# Editing a nanobody against a family 25 glycosyltransferase

The target, from a bacterial family 25 glycosyltransferase: MEKVKVFIINLERSEDRKKIMQEQIQKLFTYNPNLKNQLEFKFFKAIDGSKNEHLQFKSHFPWWCQLVLGRELSDSEKSCFASHYSLWKKCQELNNPIIILEDDVIFSDEFLNNSNIIEKLLNSNYEYIRFYYLFDKRIHHLNNNFYISYENTGGTQGYFIHPNAAKKFIKKAKYWFKPVDDYMDMYYYNKIQNIIYKPFLLDLSHMETTITQRKKKLNIPSKIIREVARFYFSTLRFIFTKKYH

The starting nanobody, numbered sequentially rather than by an antibody scheme: QVQLQESGGGLVQAGGSLTLSCAVSGLTFRHITMGWFRQAPGKEREFVAAILRYLGSTYYTDSVKGRFTISRDNAKNTVFLQMNSLKPEDTAVYYCAAVGGVPIDEIGTAKPYAYWGQGTQVTVSS

Computed backbone of the complex, before any changes:
């Protein structure tokens, strides 16, 4: 029996967050002891934008991002994308489902008290399952605890991912022209269904964004290109949503 | 090409034991859930046992609990059914079956299983 690997994205200099997550893991194993035999937690060294480690991925930074998005991604956004992208590749290398967590989450009562939670995730037909989202949007019930979203729900706090979904995320992430959570909401582009587990498996204790967006004034041709891109993606969303509705 | 090949069937006296094997090819074995079903003459195919992918949790129909044991060897791409304390009512053709993900409440039904072996006869004499 192989344990499911759980990767926690953690900056090396963020020892306080690491210690808090270690306490959360101990609490989880105390409340849900079956998970001790099912989960293997590993801290994954986050790509550190303050140390320019994101520049290892500069082949993924499109020069045209400012034309399409109306701004460039911040170093923090690039680094966050790089950390998740690296774990999608790790998922492919392992050729097994994994769980990816950020280092500022709390395990919810549903996670603490459901002795069958990992079996339910593993034996679903879903290959990408969100444990949390930021923006309260319309979702549609599928079966049991699983819902589907056709909206931009935001957030990358925690999710279950199968190698096949990781492959599809990697395939469409040649160029990083959106923040990673926005990209992962683009089911109409990357072809990965946005499945949500309810009740949420994670809570947030304190949520403060540190991502700084830089705006650049657009000239008329840049604004036109961005509106064409928005129309293209809106058309893809409409077509894909009708297929699944 | 996906193939499921059962072996180990035969004739045995009541109270005896048999071990069935099912060798799997054409699939990544660690990603699949395996099940055993059986069909007696004139009856519908019924669930016997299943072993889930990854964590290997096992499920049994009530009539075989405590007598049958399902197991898997991922290195050999093989699932086994150890049948002890056999009874005449265990007489049937035994089929192995494979599926990817299956909800826990559907494990005991035939419909979700996508791949099937040809079957092996087990006959238990009184």
């Amino acid at each position: 029996m192989e344990k499911v690997k759980v990767f926690i994205i953690n900056l090396e200099r963020s020892e306080d967050r690491k210690k808090i997550m270690q306490e959360q893991i101990q609490k989880l194993f105390t409340y849900n002891p079956n998970l001790k035999n099912q989960l293997e937690f590993k801290f994954f060294k986050a790509i550190d934008g303050s140390k320019n480690e994101h520049l290892q991925f500069k082949s993924h930074f499109p020069w045209w991002c400012q034309l399409v998005l109306g701004r460039e991604l911040s170093d923090s956004e690039k680094s966050c994308f790089a950390s998740h992208y690296s774990l999608w590749k790790k998922c492919q290398e392992l050729n097994n489902p994994i769980i990816i967590l950020e280092d500022d989450v709390i395990f919810s009562d549903e996670f603490l008290n459901n002795s069958n939670i990992i079996e339910k995730l593993l034996n679903s037909n879903y290959e990408y399952i969100r444990f949390y989202y930021l923006f309260d949007k319309r979702i549609h019930h599928l079966n049991n605890n699983f819902y589907i979203s056709y909206e931009n729900t935001g957030g990358t706090q925690g999710y279950f991912i199968h190698p096949n979904a990781a492959k599809k995320f990697i395939k469409k992430a040649k160029y990083w022209f959106k923040p990673v959570d926005d990209y992962m909401d683009m089911y109409y582009y990357n072809k990965i269904q946005n499945i949500i587990y309810k009740p949420f498996l994670l809570d947030l204790s304190h949520m403060e964004t540190t991502i700084t967006q830089r705006k650049k004034k657009l000239n008329i041709p840049s604004k036109i290109i961005r509106e064409v891109a928005r129309f293209y993606f809106s058309t893809l969303r409409f077509i894909f949503t009708k297929k699944y509705h | 090409q996906v193939q499921l090949q059962e072996s180990g069937g035969g004739l045995v006296q009541a109270g005896g034991s048999l071990t069935l094997s099912c060798a799997v090819s054409g699939l990544t074995f660690r990603h699949i859930t395996m099940g055993w079903f059986r069909q007696a003459p004139g009856k519908e195919r019924e669930f016997v046992a299943a072993i889930l992918r990854y964590l290997g949790s096992t499920y049994y129909t009530d009539s075989v609990k405590g007598r049958f044991t399902i197991s898997r060897d991922n290195a050999k791409n093989t699932v086994f059914l150890q049948m002890n304390s056999l009874k005449p009512e265990d007489t049937a053709v035994y089929y192995c079956a494979a599926v990817g993900g299956v909800p826990i409440d559907e494990i005991g039904t035939a419909k979700p299983y996508a791949y099937w072996g040809q079957g092996t006869q087990v006959t238990v004499s009184s």

The target's site includes helical residues Glu119, Leu122 and Asn123, loop residues Asn95 and Pro97, and the N-terminus. Every structure and outcome here is computed, and no binding has been measured.

## L52H, R53F and L55H

Can the binder's CDR2 loop take more rings? Leu52 rests against the target's Asn123, Arg53 hydrogen-bonds to its backbone at Leu122 and Ser124, and Leu55 contacts its Met1, Gln38, Glu119 and Leu122.

The variant ranks far lower, with no reliable pose. Any of the three edits could be responsible.

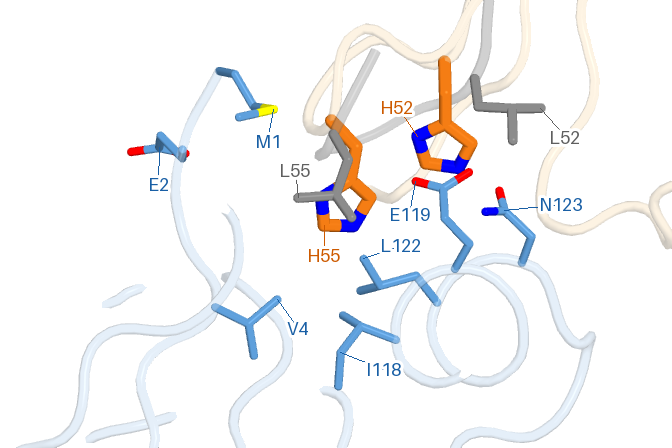
L52H and L55H overlaid on the earlier pose near Glu119, Leu122 and Asn123, with old side chains gray, new ones orange and target residues blue. Only one of the repeated predictions is pictured each time, with dashes for its possible hydrogen bonds; some don't hold up in repeat predictions, and the text doesn't count them.

## Y54M, S57N and V102Y

What about the neighboring contacts? Tyr54 lies against the target's Pro97 and Leu122, Ser57 hydrogen-bonds to its Glu119, and Val102 pairs backbone to backbone with its Asn123.

The predicted effect is strongly negative. The binder's placement becomes uncertain, and no edit can be singled out.

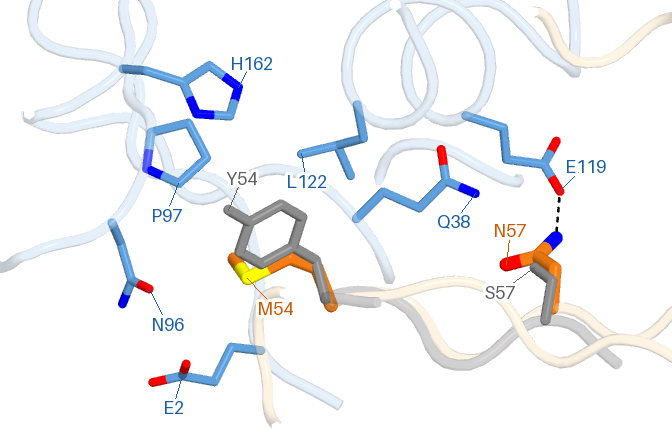
Y54M and S57N near the target's Pro97, Glu119 and Leu122.

## L52N, L55K and Y59F

Can both CDR2 leucines turn polar while Tyr59 loses its hydroxyl? Leu52 touches the target's Asn123 and Leu55 its patch around Leu122; Tyr59 has no steady partner.

The result is far inferior by the score and lacks a dependable pose. Lost hydrophobic packing is a plausible cause.

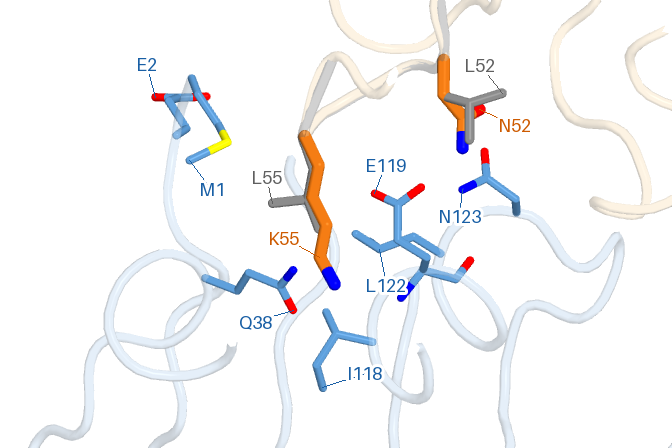
L52N and L55K overlaid on the earlier pose near the target's Met1, Leu122 and Asn123.

## I104L

Does moving a side-chain branch matter? Ile104, in CDR3, makes no consistent target contact.

The predicted effect is positive, and I104L becomes the running best. Leu104 settles against the target's Asn116, Glu119 and Lys120, though the binder's His31 stops packing against Asn95. Branching farther from the backbone probably helps leucine fit this surface.

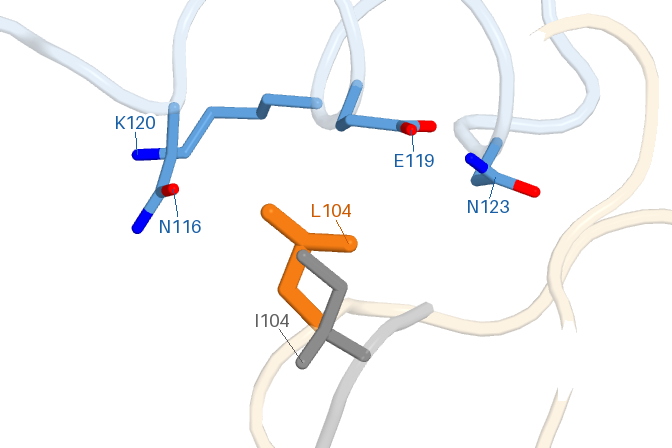
I104L beside the target's Asn116, Glu119 and Lys120.

## S57T

Is there room for another methyl? Ser57 touches and hydrogen-bonds to the target's Glu119.

The ranking is essentially unchanged, and the edit is set aside. Threonine keeps the bond, suggesting that either hydroxyl serves.

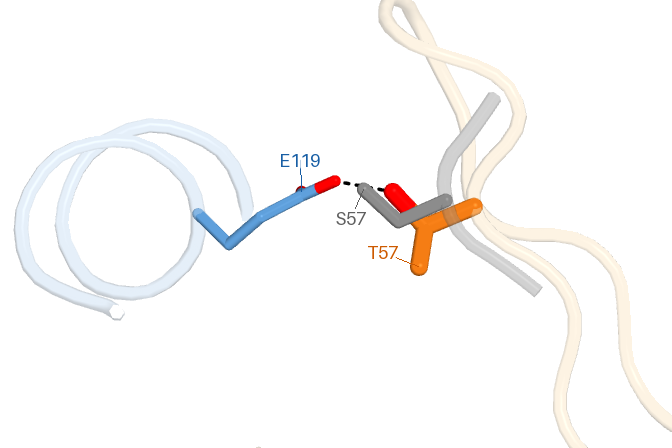
S57T beside the target's Glu119.

## R53T

Can a short polar residue replace arginine? Arg53 hydrogen-bonds to the target's Leu122 backbone.

This design ranks much lower, with no trustworthy pose. Threonine likely lacks the reach to make that bond.

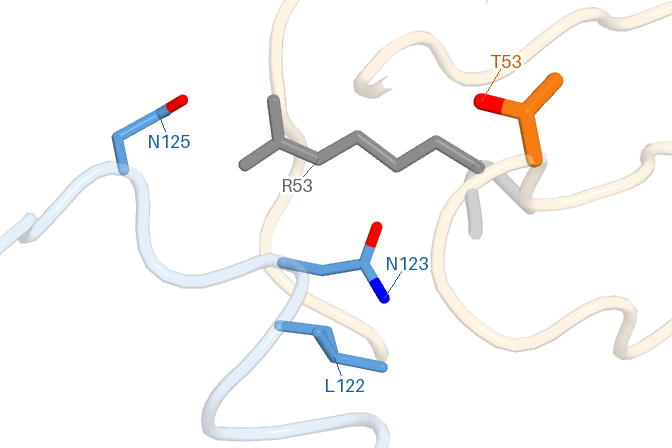
R53T overlaid on the earlier pose near the target's Leu122 and Asn123.

## F29L, S57T and G100D

What happens when all three loops change? Phe29 has no steady partner, Ser57 bonds to the target's Glu119, and Gly100 grazes its Asn125.

The combination is superior by the score, and all three edits enter the running best. The edited positions keep much the same contacts, while the binder's Leu55 adds the target's Lys3. S57T was neutral alone, so the other edits may matter, but the contacts do not clearly explain the gain.

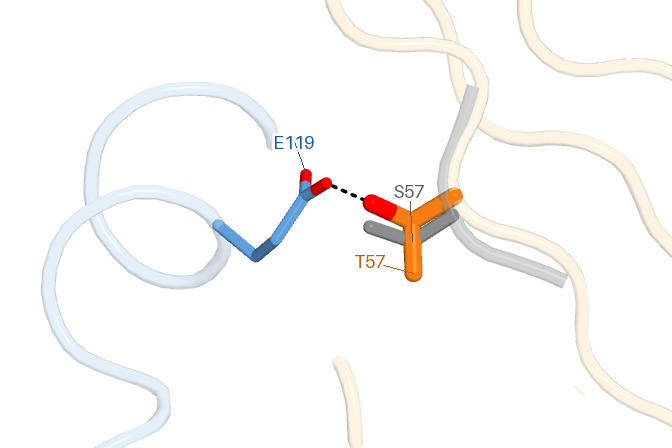
S57T with the target's Glu119.

## Y54L

Is a hydrophobic side chain enough here? Tyr54 lies against the target's Pro97 and Leu122 and now hydrogen-bonds to its His162.

The predicted effect is large and negative. Leucine still touches Pro97 and Leu122 but loses His162, suggesting that tyrosine's long, hydroxyl-tipped ring spans the site better.

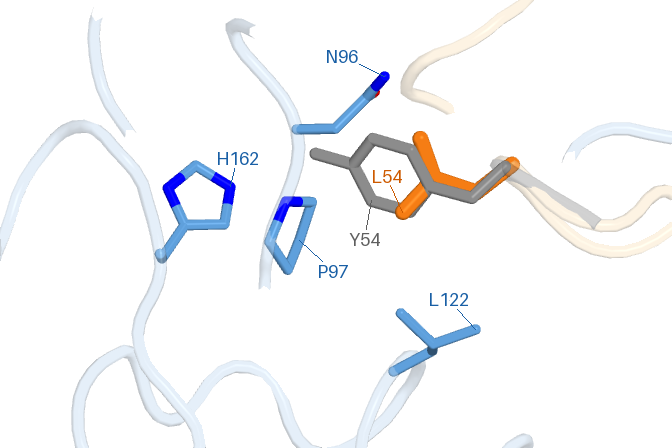
Y54L among the target's Pro97, Leu122 and His162.

## R53P

Does a rigid residue suit this loop? Arg53 supplies the hydrogen bond to the target's Leu122 backbone.

Proline is far inferior by the score and leaves the pose unresolved. It cannot donate a hydrogen bond and may also distort CDR2.

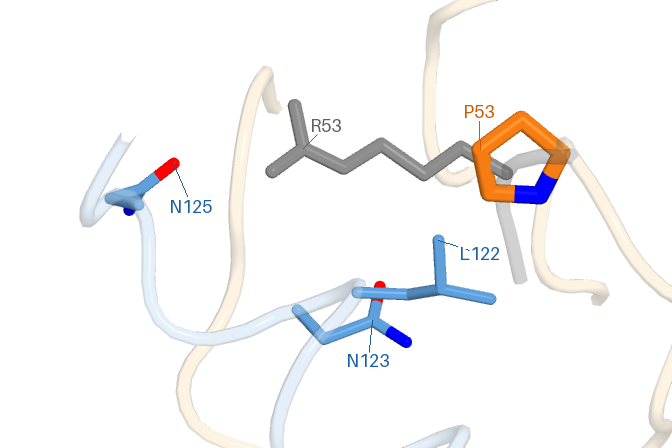
R53P overlaid on the earlier pose near the target's Leu122 and Asn123.

## L55R

Would a positive charge suit a position beside glutamate? Leu55 nestles among the target's Met1, Lys3, Gln38, Glu119 and Leu122.

The design ranks far lower. Arginine does form a salt bridge with the target's Glu119 and hydrogen bonds to its Glu2 and Asn37 backbone, while losing Lys3. Those bonds probably fail to repay the cost of stripping water from a charged group in a partly hydrophobic patch.

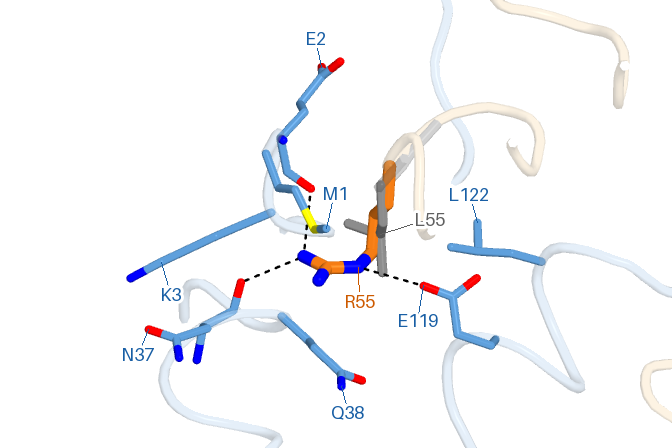
L55R among the target's Met1, Glu2, Asn37, Glu119 and Leu122.

## Y54F, L55P and D100G

How does the binder respond to losing a hydroxyl, gaining a proline and restoring a glycine? Tyr54 contacts the target's Pro97, Leu122 and His162, Leu55 fills the adjacent patch, and Asp100 brushes the target's Asn125.

The predicted effect is sharply negative, and no reliable pose emerges. Losing the hydroxyl or reshaping CDR2 could each contribute.

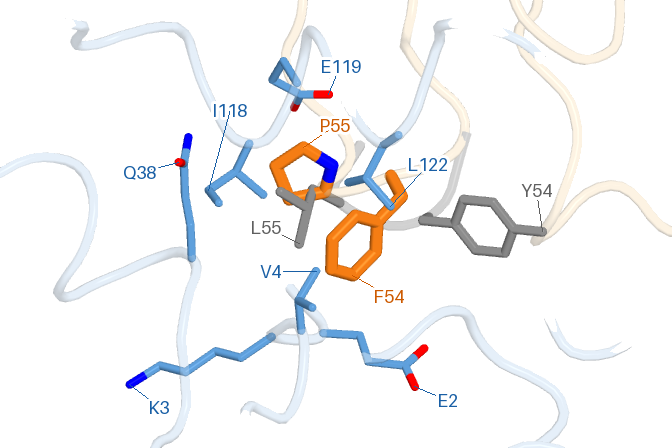
Y54F and L55P overlaid on the earlier pose near the target's Gln38, Glu119 and Leu122.

## D100E

Does a longer acid make a difference? Asp100 only skims the target's Asn125.

The two designs rank about level, so aspartate stays. Glutamate makes the same marginal contact, suggesting that length matters little here.

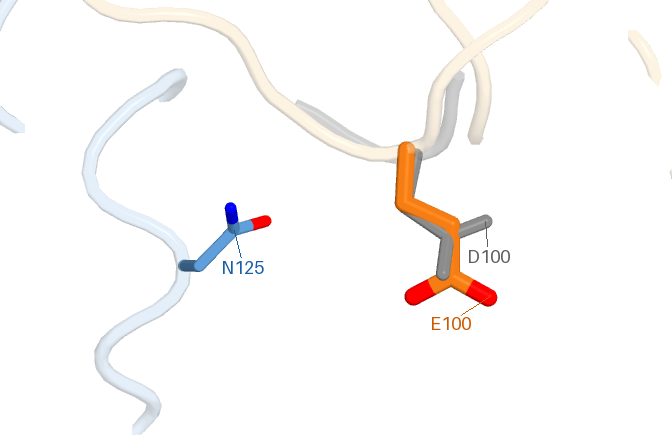
D100E beside the target's Asn125.

## R30Y, L55K and L104F

Can two aromatics and a lysine fit? Arg30 hydrogen-bonds to the target's Asn96, Leu55 occupies its Leu122 patch, and Leu104 touches its Asn116 and Glu119.

The variant is markedly inferior by the score, with an uncertain pose. The charge at 55 is a suspect, given L55R, but the other edits may share the blame.

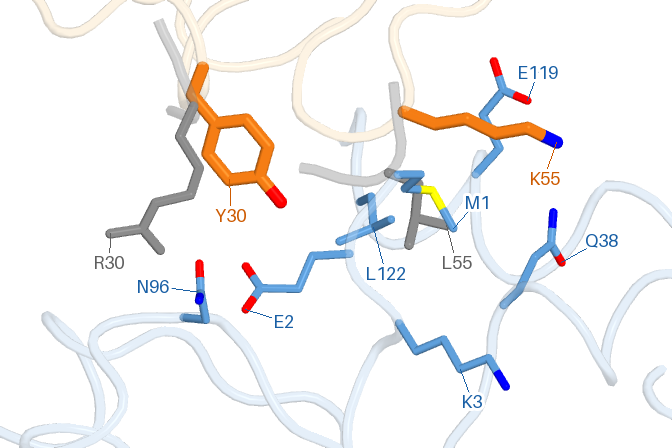
R30Y and L55K near the target's Asn96, Glu119 and Leu122.

## D100N, L104V and E106D

How do modest CDR3 edits add up? Asp100 grazes the target's Asn125, Leu104 rests on its Asn116 and Glu119, and Glu106 has no steady partner.

The design ranks lower. Val104 loses its hold on the helix, while the other two positions barely change their contacts. Valine, like isoleucine, branches near the backbone and may fit poorly, though it is not tested alone.

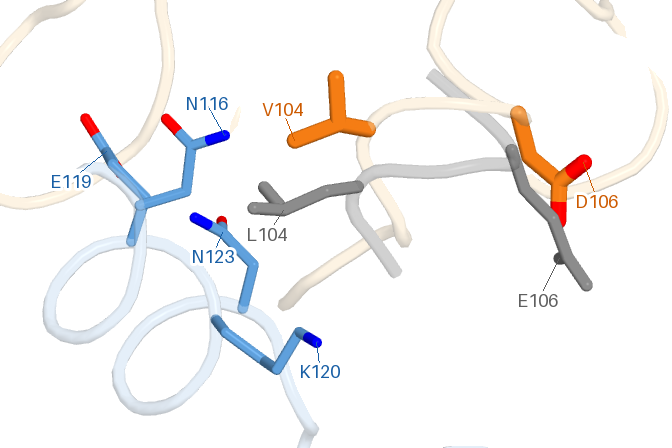
L104V and E106D near the target's Asn116, Glu119 and Lys120.

## H31K

What does a flexible amine do in CDR1? His31 now makes only glancing contact with the target's Asn95.

The predicted effect is positive, and H31K joins the running best. Lys31 hydrogen-bonds to Asn95, probably because its longer chain can bring a donor within range.

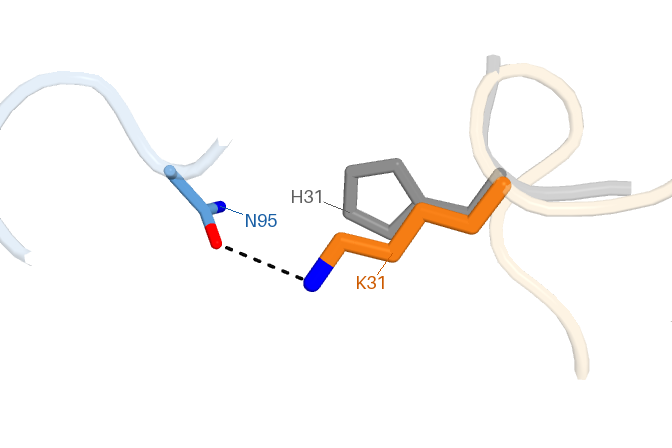
H31K beside the target's Asn95.

## Y54G

Does position 54 need a side chain? Tyr54 now packs against the target's Met1, Pro97, Leu122 and His162.

Glycine ranks far lower and yields no dependable pose. Removing the ring presumably leaves a gap in the interface.

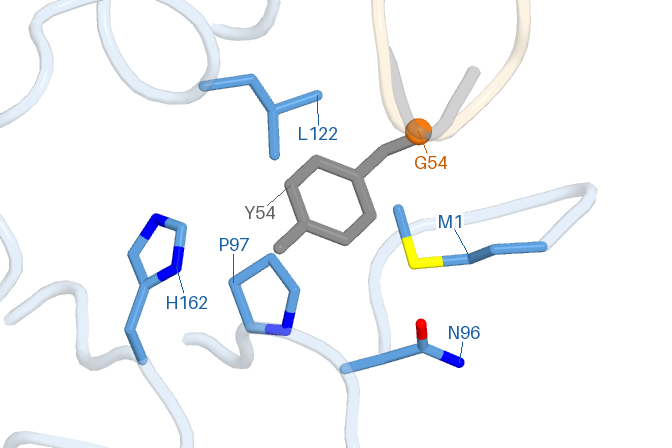
Y54G overlaid on the earlier pose near the target's Met1, Pro97, Leu122 and His162.

## T33L, Y54T and L104R

Can polar and hydrophobic roles be reshuffled? Thr33 hydrogen-bonds to the target's Asn123, Tyr54 covers its Pro97 patch, and Leu104 meets its Asn116, Glu119 and Lys120.

The predicted effect is heavily negative, and the pose is unresolved. Losing Tyr54 might suffice, but the edits cannot be separated.

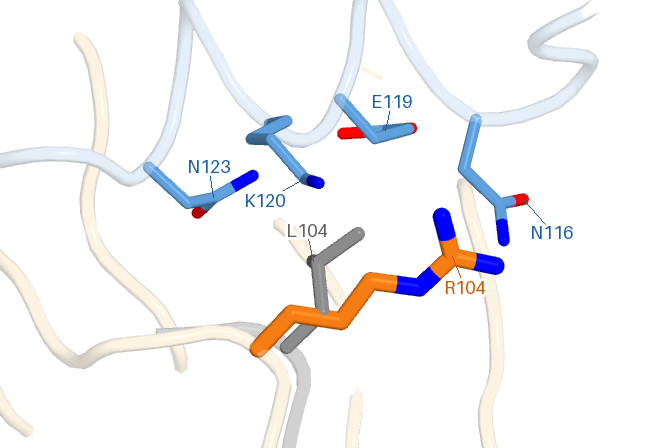
L104R overlaid on the earlier pose near the target's Asn116, Glu119 and Lys120.

## What this target wants

The overall best carries F29L, H31K, S57T, G100D and I104L, ranks far higher than the start and has a confidently predicted interface: QVQLQESGGGLVQAGGSLTLSCAVSGLTLRKITMGWFRQAPGKEREFVAAILRYLGTTYYTDSVKGRFTISRDNAKNTVFLQMNSLKPEDTAVYYCAAVDGVPLDEIGTAKPYAYWGQGTQVTVSS

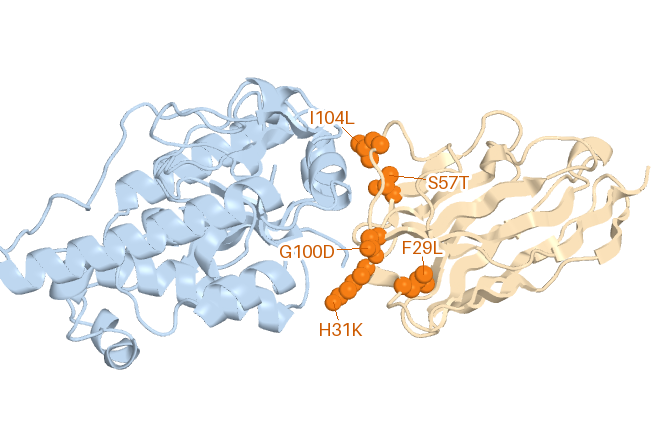
The final complex, with the target pale blue, the binder pale orange and the changed side chains as orange spheres.

The predictions favor keeping the binder's CDR2 core: Arg53 to bond with the target's Leu122 backbone, Tyr54 to span its Pro97 and His162, and Leu55 to pack between its N-terminus and helix. A small hydroxyl residue at 57 suits the target's Glu119.

Around that core, they favor leucine at 104 against the helix and lysine at 31 for the target's Asn95. The binder's Arg30 bonds to Asn95 and Asn96, Thr33 and the Val102 backbone to Asn123, and the Gly101 backbone to Asn125, though none of these binder residues is tested alone. Position 100 accepts either acid.

The predictions argue against shortening 53, removing the tyrosine at 54, or putting a positive charge at 55, even one that gains a salt bridge.